The target is the phage head closure protein from Myroides, possibly just one domain of it.

Target sequence: MAVRKPYIGQMDRKIKILKVVNSKDRVGQEKSIIEVYSEPWAKLHSDFGSEDIDMAVMSSVSRVYVIRWRSDIERDGFKMLIEDCGVRYNVVSVSQLGRRSHLILKCVNEQ

Starting nanobody, numbered sequentially like the target: DVQLQASGGGSVQAGGSLRLSCVASQNTISKYVMGWYRQVPGSQRERVALITNRAAFYAGSVEGRFTISRDNAKNSIYLQMNNLKPEDSAVYYCRAERRELYWGQGTQVTVSS

The two are predicted to dock like this:
Amino acid sequence: MAVRKPYIGQMDRKIKILKVVNSKDRVGQEKSIIEVYSEPWAKLHSDFGSEDIDMAVMSSVSRVYVIRWRSDIERDGFKMLIEDCGVRYNVVSVSQLGRRSHLILKCVNEQ
Amino acid sequence: DVQLQASGGGSVQAGGSLRLSCVASQNTISKYVMGWYRQVPGSQRERVALITNRAAFYAGSVEGRFTISRDNAKNSIYLQMNNLKPEDSAVYYCRAERRELYWGQGTQVTVSS
């Protein structure tokens, strides 16, 4: 997978980064609250969804997003979710693209 | 709704193995993204492993040592933990995700040096 630094115009999709906030449950099963954490502009890496890749991890990834670098997302993004056009994904990988330039978010869902 | 019950925790010496189980009820897990998470006191839960119908994903700190698996017929997921280290000590939770997020009760894993 070749992911290049996007130009400003290529980051044309606004996504929601969601965090899961655990709360105490007085009656048994734990309740989780999902909160919008941030709404950055992102590029959807279009090459990934149609690629026939020998690597099993690559074939199961549903979406790849590129956002501008942020220390909080680099540190904690793997615990978060993405919502894009009403579809929710788990972030399974966060990596840098360039030194503190951008982040690559690899995402999956069951759909 | 799905309800989850995790089990299999315990105490082992470093280098040992444990297998965690998570059994679901009220609904089948076949449509859910399932996972194992762990938490030490004072910290947030961290993902250990995630499994879809197509593949499994692991935190870097456990890759090569832990294996998540899914058995849809038994409505269960498992976490095989090998070569355990003291830093693996935590409360382990299973999670099911589709439209909503459901957590099991925690199971304590304690690894002594």

All structures and binding effects here are inferred by computation, not observed.

We begin with Leu101→Phe in the binder's CDR3, where leucine rests against the target's Val20, Ser32 and Ile34. The result is a predicted gain, and this mutant becomes the parent sequence. Phenylalanine keeps the same neighbors, and its broader ring probably covers this mostly nonpolar patch better.

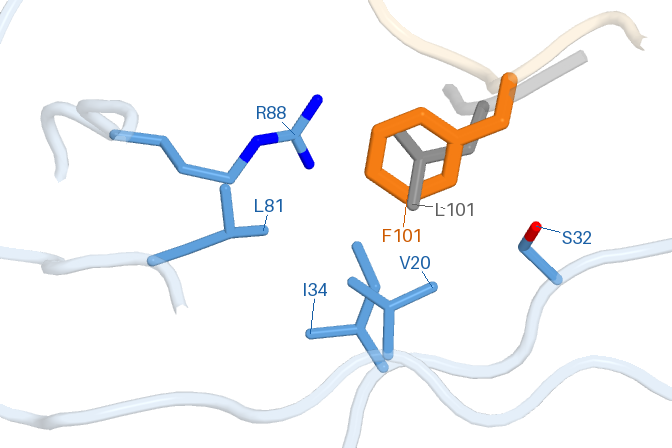
Leu101→Phe beside Val20, Ser32 and Ile34, with the old side chain gray, the new orange and target residues blue. The close-ups each come from a single predicted structure, whose polar contacts are dashed; the text counts only contacts that most of the models share.

Next comes Thr52→Asn/Arg95→Asn. In CDR2, Thr52 lies against the target's Val108; in CDR3, Arg95 hydrogen-bonds to target Asn90. The pair ranks higher and is carried forward. Asn95 makes no lasting contact, but Asn52 and the binder's neighboring Asn53 hydrogen-bond to the target backbone at Asn109 and Glu110, respectively. These bonds may explain the gain, though neither replacement is tested alone.

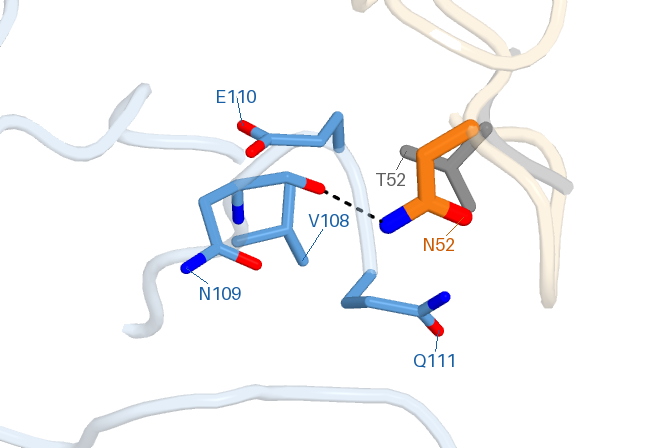
Thr52→Asn near target residues Val108 to Gln111.

In Lys31→Arg/Phe57→Leu, the CDR1 lysine only grazes target Glu110, while the CDR2 phenylalanine covers target Val92 and Val108. This is a large predicted loss, so the parent sequence stays. No reliable bound arrangement emerges; perhaps leucine cannot span the two valines as a ring does.

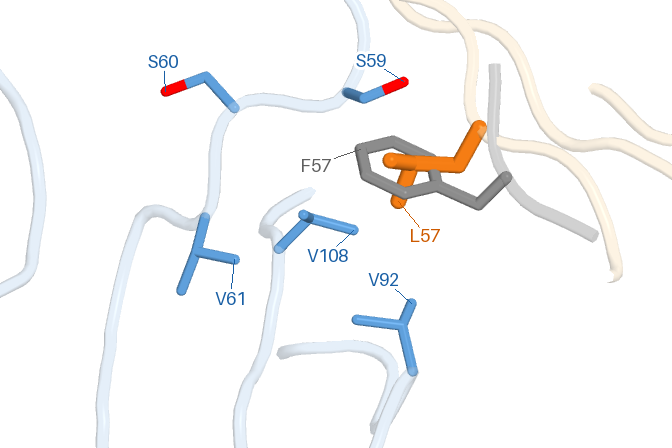
Phe57→Leu near the target's Val92 and Val108.

Val33→Gly/Phe57→Leu changes that same ring along with a CDR1 valine that touches target Asn109 and Glu110. The mutant ranks far lower and is dropped. Again the model cannot place the binder with confidence. The shared leucine is a suspect, but glycine also removes a contacting side chain.

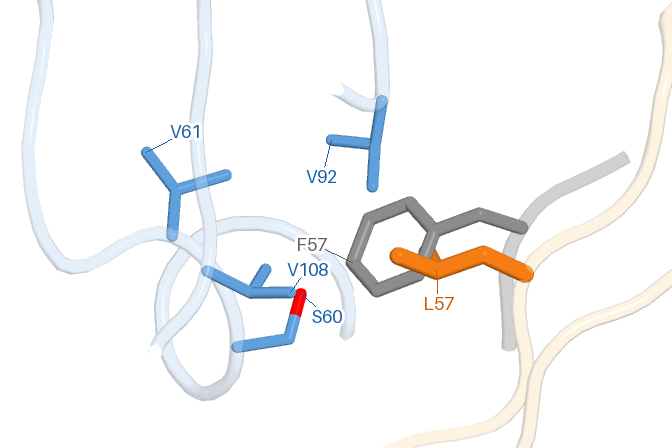
Phe57→Leu with the target's Ser60, Val61, Val92 and Val108.

Glu97→Tyr replaces a CDR3 residue that forms a salt bridge with target Arg88 and a hydrogen bond with Asn90. Predicted binding is about the same, and we keep glutamate. Tyrosine leans on target Leu81 instead, so nonpolar contact may offset the lost polar bonds.

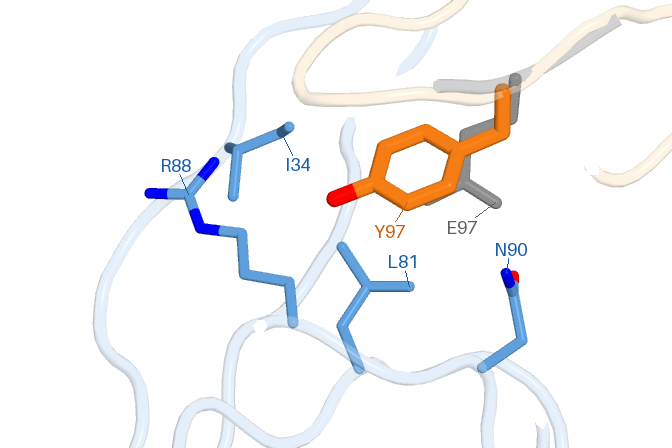
Glu97→Tyr among the target's Leu81, Arg88 and Asn90.

Now take Lys31→Arg/Phe57→Tyr, at the binder positions skimming target Glu110 and covering Val92 and Val108. The ranking hardly moves, and the parent sequence stands. Arginine remains peripheral, while tyrosine retains both valines and hydrogen-bonds to target Ser60. Since arginine is tolerated here, leucine looks the likelier cause of the earlier loss with Arg31.

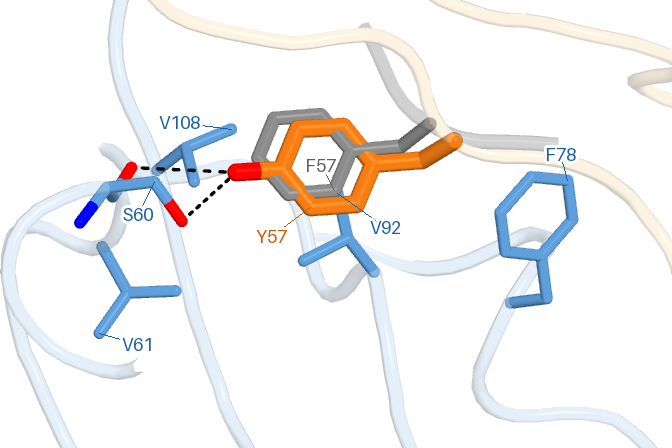
Phe57→Tyr beside the target's Ser60, Val92 and Val108.

With Tyr58→Leu/Phe101→Val, we change a CDR2 tyrosine that brushes target Phe78 and the ring lying on target Val20, Ser32, Ile34 and Leu81. The mutant is predicted to bind much more weakly and is set aside. The binder shifts, Leu58 has no stable partner, and Val101 scarcely reaches Ser32 and Ile34. Valine is probably too short, though position 58 may contribute.

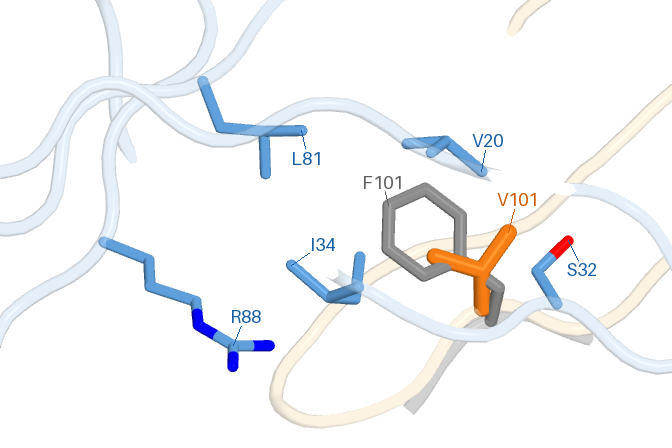
Phe101→Val facing the target's Val20, Ser32, Ile34 and Leu81.

Asn52→His/Phe57→Tyr alters the asparagine bonded to the target's Asn109 backbone and the ring over its two valines. We see essentially no predicted change and keep the parent sequence. Histidine retains that bond and adds bonds to target Ser60, while tyrosine bonds to the target's Ser59 backbone. However, binder Asn53 loses a backbone bond and binder Glu97 approaches the like-charged target Glu110, so the effects may cancel.

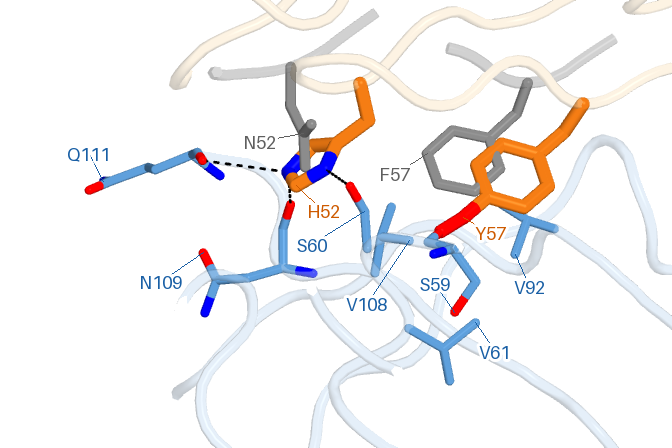
Asn52→His/Phe57→Tyr near the target's Ser59, Ser60, Val108 and Asn109.

In Leu50→Gln/Phe57→Tyr, the CDR2 leucine sits against target Asn90 and Val92, and the phenylalanine shares Val92. The pair is expected to hurt badly and is not kept. No convincing complex forms in the model. Tyrosine has been tolerated twice, which points to glutamine, whose polar amide may suit the surface of Val92 poorly.

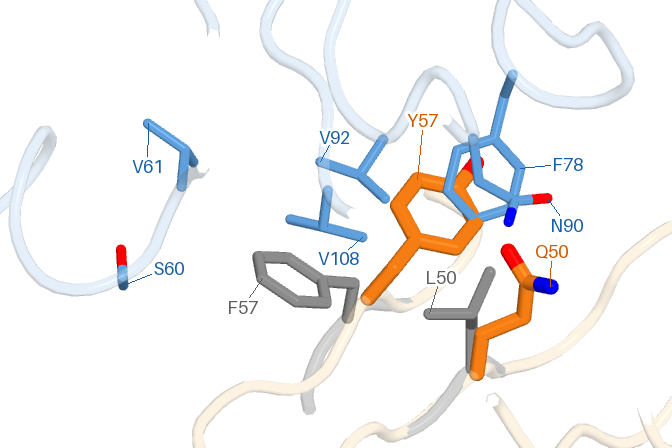
Leu50→Gln/Phe57→Tyr, laid onto the parent sequence's pose, near the target's Asn90, Val92 and Val108.

Val33→Phe/Met34→Leu lies in CDR1, where valine meets target Asn109 and Glu110 and methionine has no regular target partner. This mutant is predicted to bind more tightly and becomes the parent sequence. Phe33 extends the contact to target Asn90 and Val108, although binder Asn53 loses its bonds to Glu110. The larger ring is a plausible cause, but Leu34, still out of contact, could help indirectly.

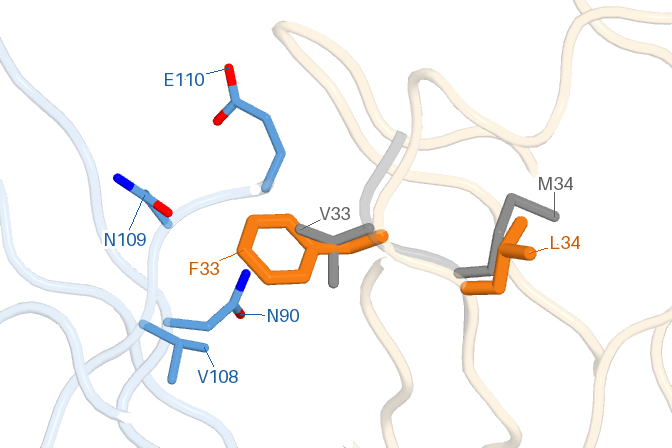
Val33→Phe/Met34→Leu near the target's Asn90, Val108, Asn109 and Glu110.

Consider Ala55→Thr/Phe57→Val in CDR2. Alanine just reaches target Ser60, and phenylalanine now contacts target Ser60, Phe78, Val92 and Val108. A large predicted loss follows, and neither replacement is retained. The binding position becomes uncertain, consistent with a need for a ring at 57, though threonine's part is unresolved.

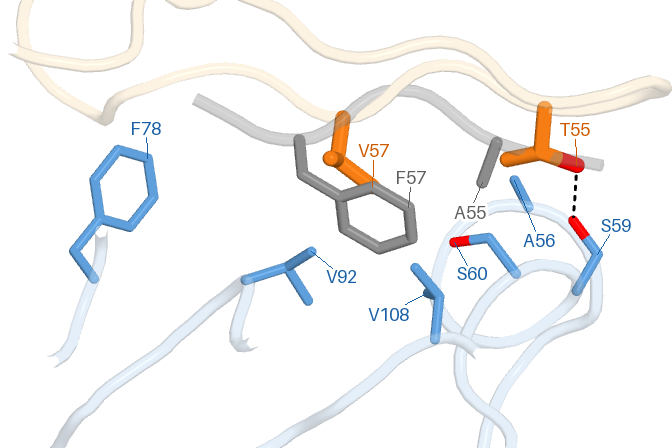
Ala55→Thr/Phe57→Val near the target's Ser60, Phe78, Val92 and Val108.

Phe33→Glu/Asn53→Asp replaces the ring on target Asn90 and Val108 to Glu110, plus an asparagine lightly touching Glu110 and Gln111. The mutant ranks far below the parent sequence, which stays. No dependable pose is found. Two new negative charges near target Glu110 are probably repelled, and the ring's packing is gone too.

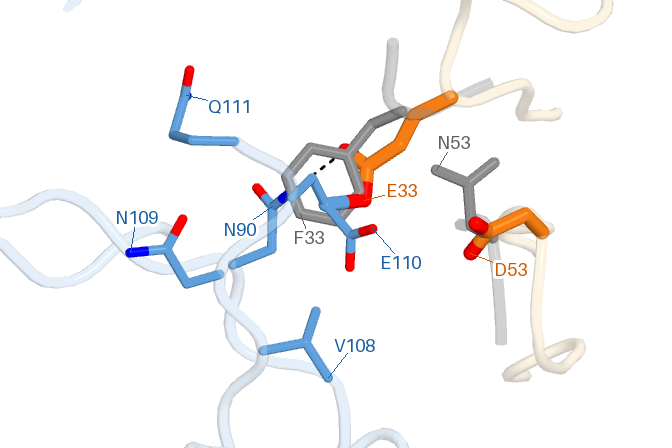
Phe33→Glu/Asn53→Asp near the target's Val108, Glu110 and Gln111.

In Lys31→Arg/Asn52→Thr, lysine is still at the fringe of target Glu110, while asparagine bonds to the target's Asn109 backbone and touches Gln111. The combination is expected to help, and we carry it forward. Arg31 makes a backbone-mediated hydrogen bond with target Gln111, and binder Arg54 settles against target Ser60. Thr52, the starting residue, makes only glancing contacts. Its best identity may depend on its neighbors, but the two replacements cannot be separated.

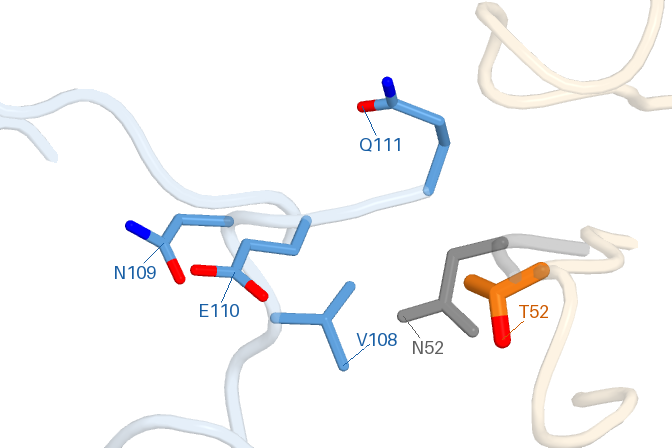
Asn52→Thr beside the target's Val108, Glu110 and Gln111.

Ala55→Val/Ala59→Pro changes two CDR2 alanines, the first grazing target Ser60 and the second resting on target Phe78. This mutant ranks lower and is discarded. Valine presses against Ser60 and proline keeps Phe78, but binder Arg54 no longer packs against Ser60. Valine may displace it, or proline may strain the backbone.

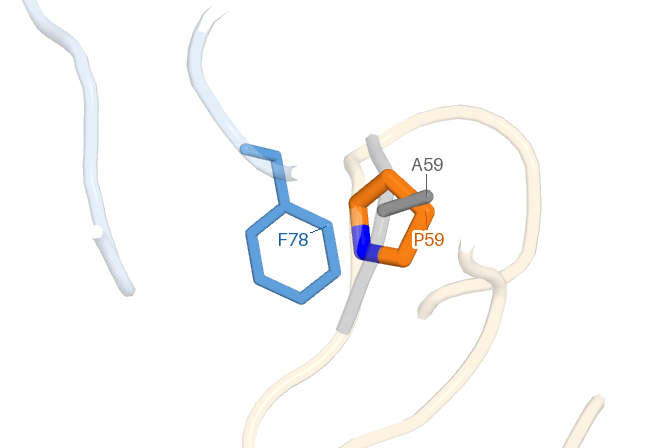
Ala59→Pro next to the target's Phe78.

With Phe33→Trp/Arg54→Ile, we replace the ring along target Val108 to Gln111 and the arginine that touches target Ser60 and bonds to the Ser59 backbone. Predicted binding is far weaker, so the parent sequence remains. Tryptophan trades Gln111 for Asn90, and isoleucine keeps Ser60 but loses the hydrogen bond. Crowding or that missing bond could matter, though the contacts hardly explain so large a loss.

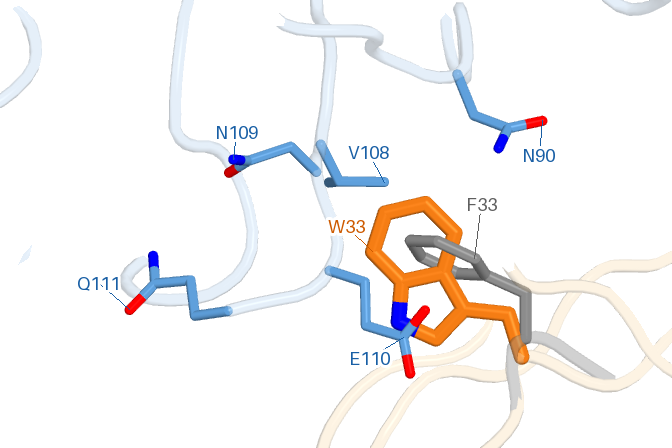
Phe33→Trp near the target's Asn90 and Val108 to Gln111.

Phe33→Val/Phe101→Leu restores two starting residues, replacing the rings on target Val108 to Gln111 and on Val20, Ser32, Ile34 and Leu81. It is a predicted loss and is not adopted. Valine holds only Glu110, and leucine only Val20 and Ile34, suggesting that the smaller side chains leave both patches underfilled.

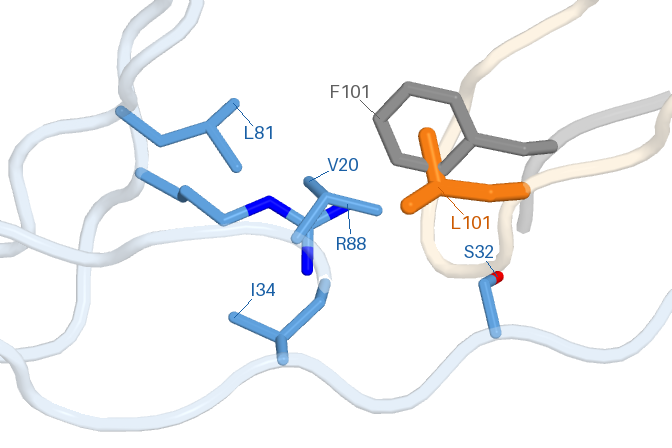
Phe101→Leu facing the target's Val20, Ser32, Ile34 and Leu81.

The best design therefore carries Lys31→Arg/Val33→Phe/Met34→Leu/Arg95→Asn/Leu101→Phe, with position 52 back at threonine. It ranks far higher than the start, and its interface is predicted with confidence.

Final sequence: DVQLQASGGGSVQAGGSLRLSCVASQNTISRYFLGWYRQVPGSQRERVALITNRAAFYAGSVEGRFTISRDNAKNSIYLQMNNLKPEDSAVYYCNAERREFYWGQGTQVTVSS

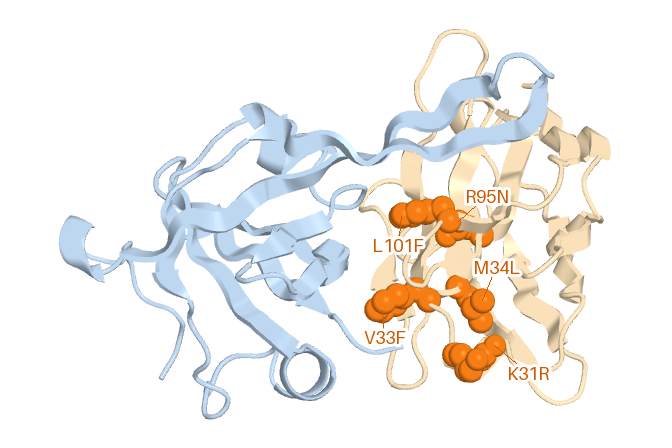
The final complex, with the target pale blue, the binder pale orange and side chains that differ from the start as orange spheres.

So what does this target want? The predictions favor three aromatic binder residues: Phe101 on the target's Val20, Ile34 and Leu81; Phe or Tyr57 over Val92 and Val108; and Phe33 along Val108 to Gln111. Only the gain at 101 is isolated by a single replacement. They also favor keeping nonpolar Leu50, Arg54 and the small alanines at 55 and 59.

Polar contacts complete the modelled interface. In the binder's framework, untested here, Arg45 pairs with target Glu30, Arg47 bonds to Asn90 and the Phe78 and Val91 backbones, and Trp103 bonds to Ser32. Binder Glu97 pairs with target Arg88, though tyrosine does about as well.

The predictions argue against shrinking the three rings, placing acids near target Glu110, putting glutamine at 50, or combining Trp33 with Ile54. Extra hydrogen bonds to target Ser59 and Ser60 bring no clear predicted gain.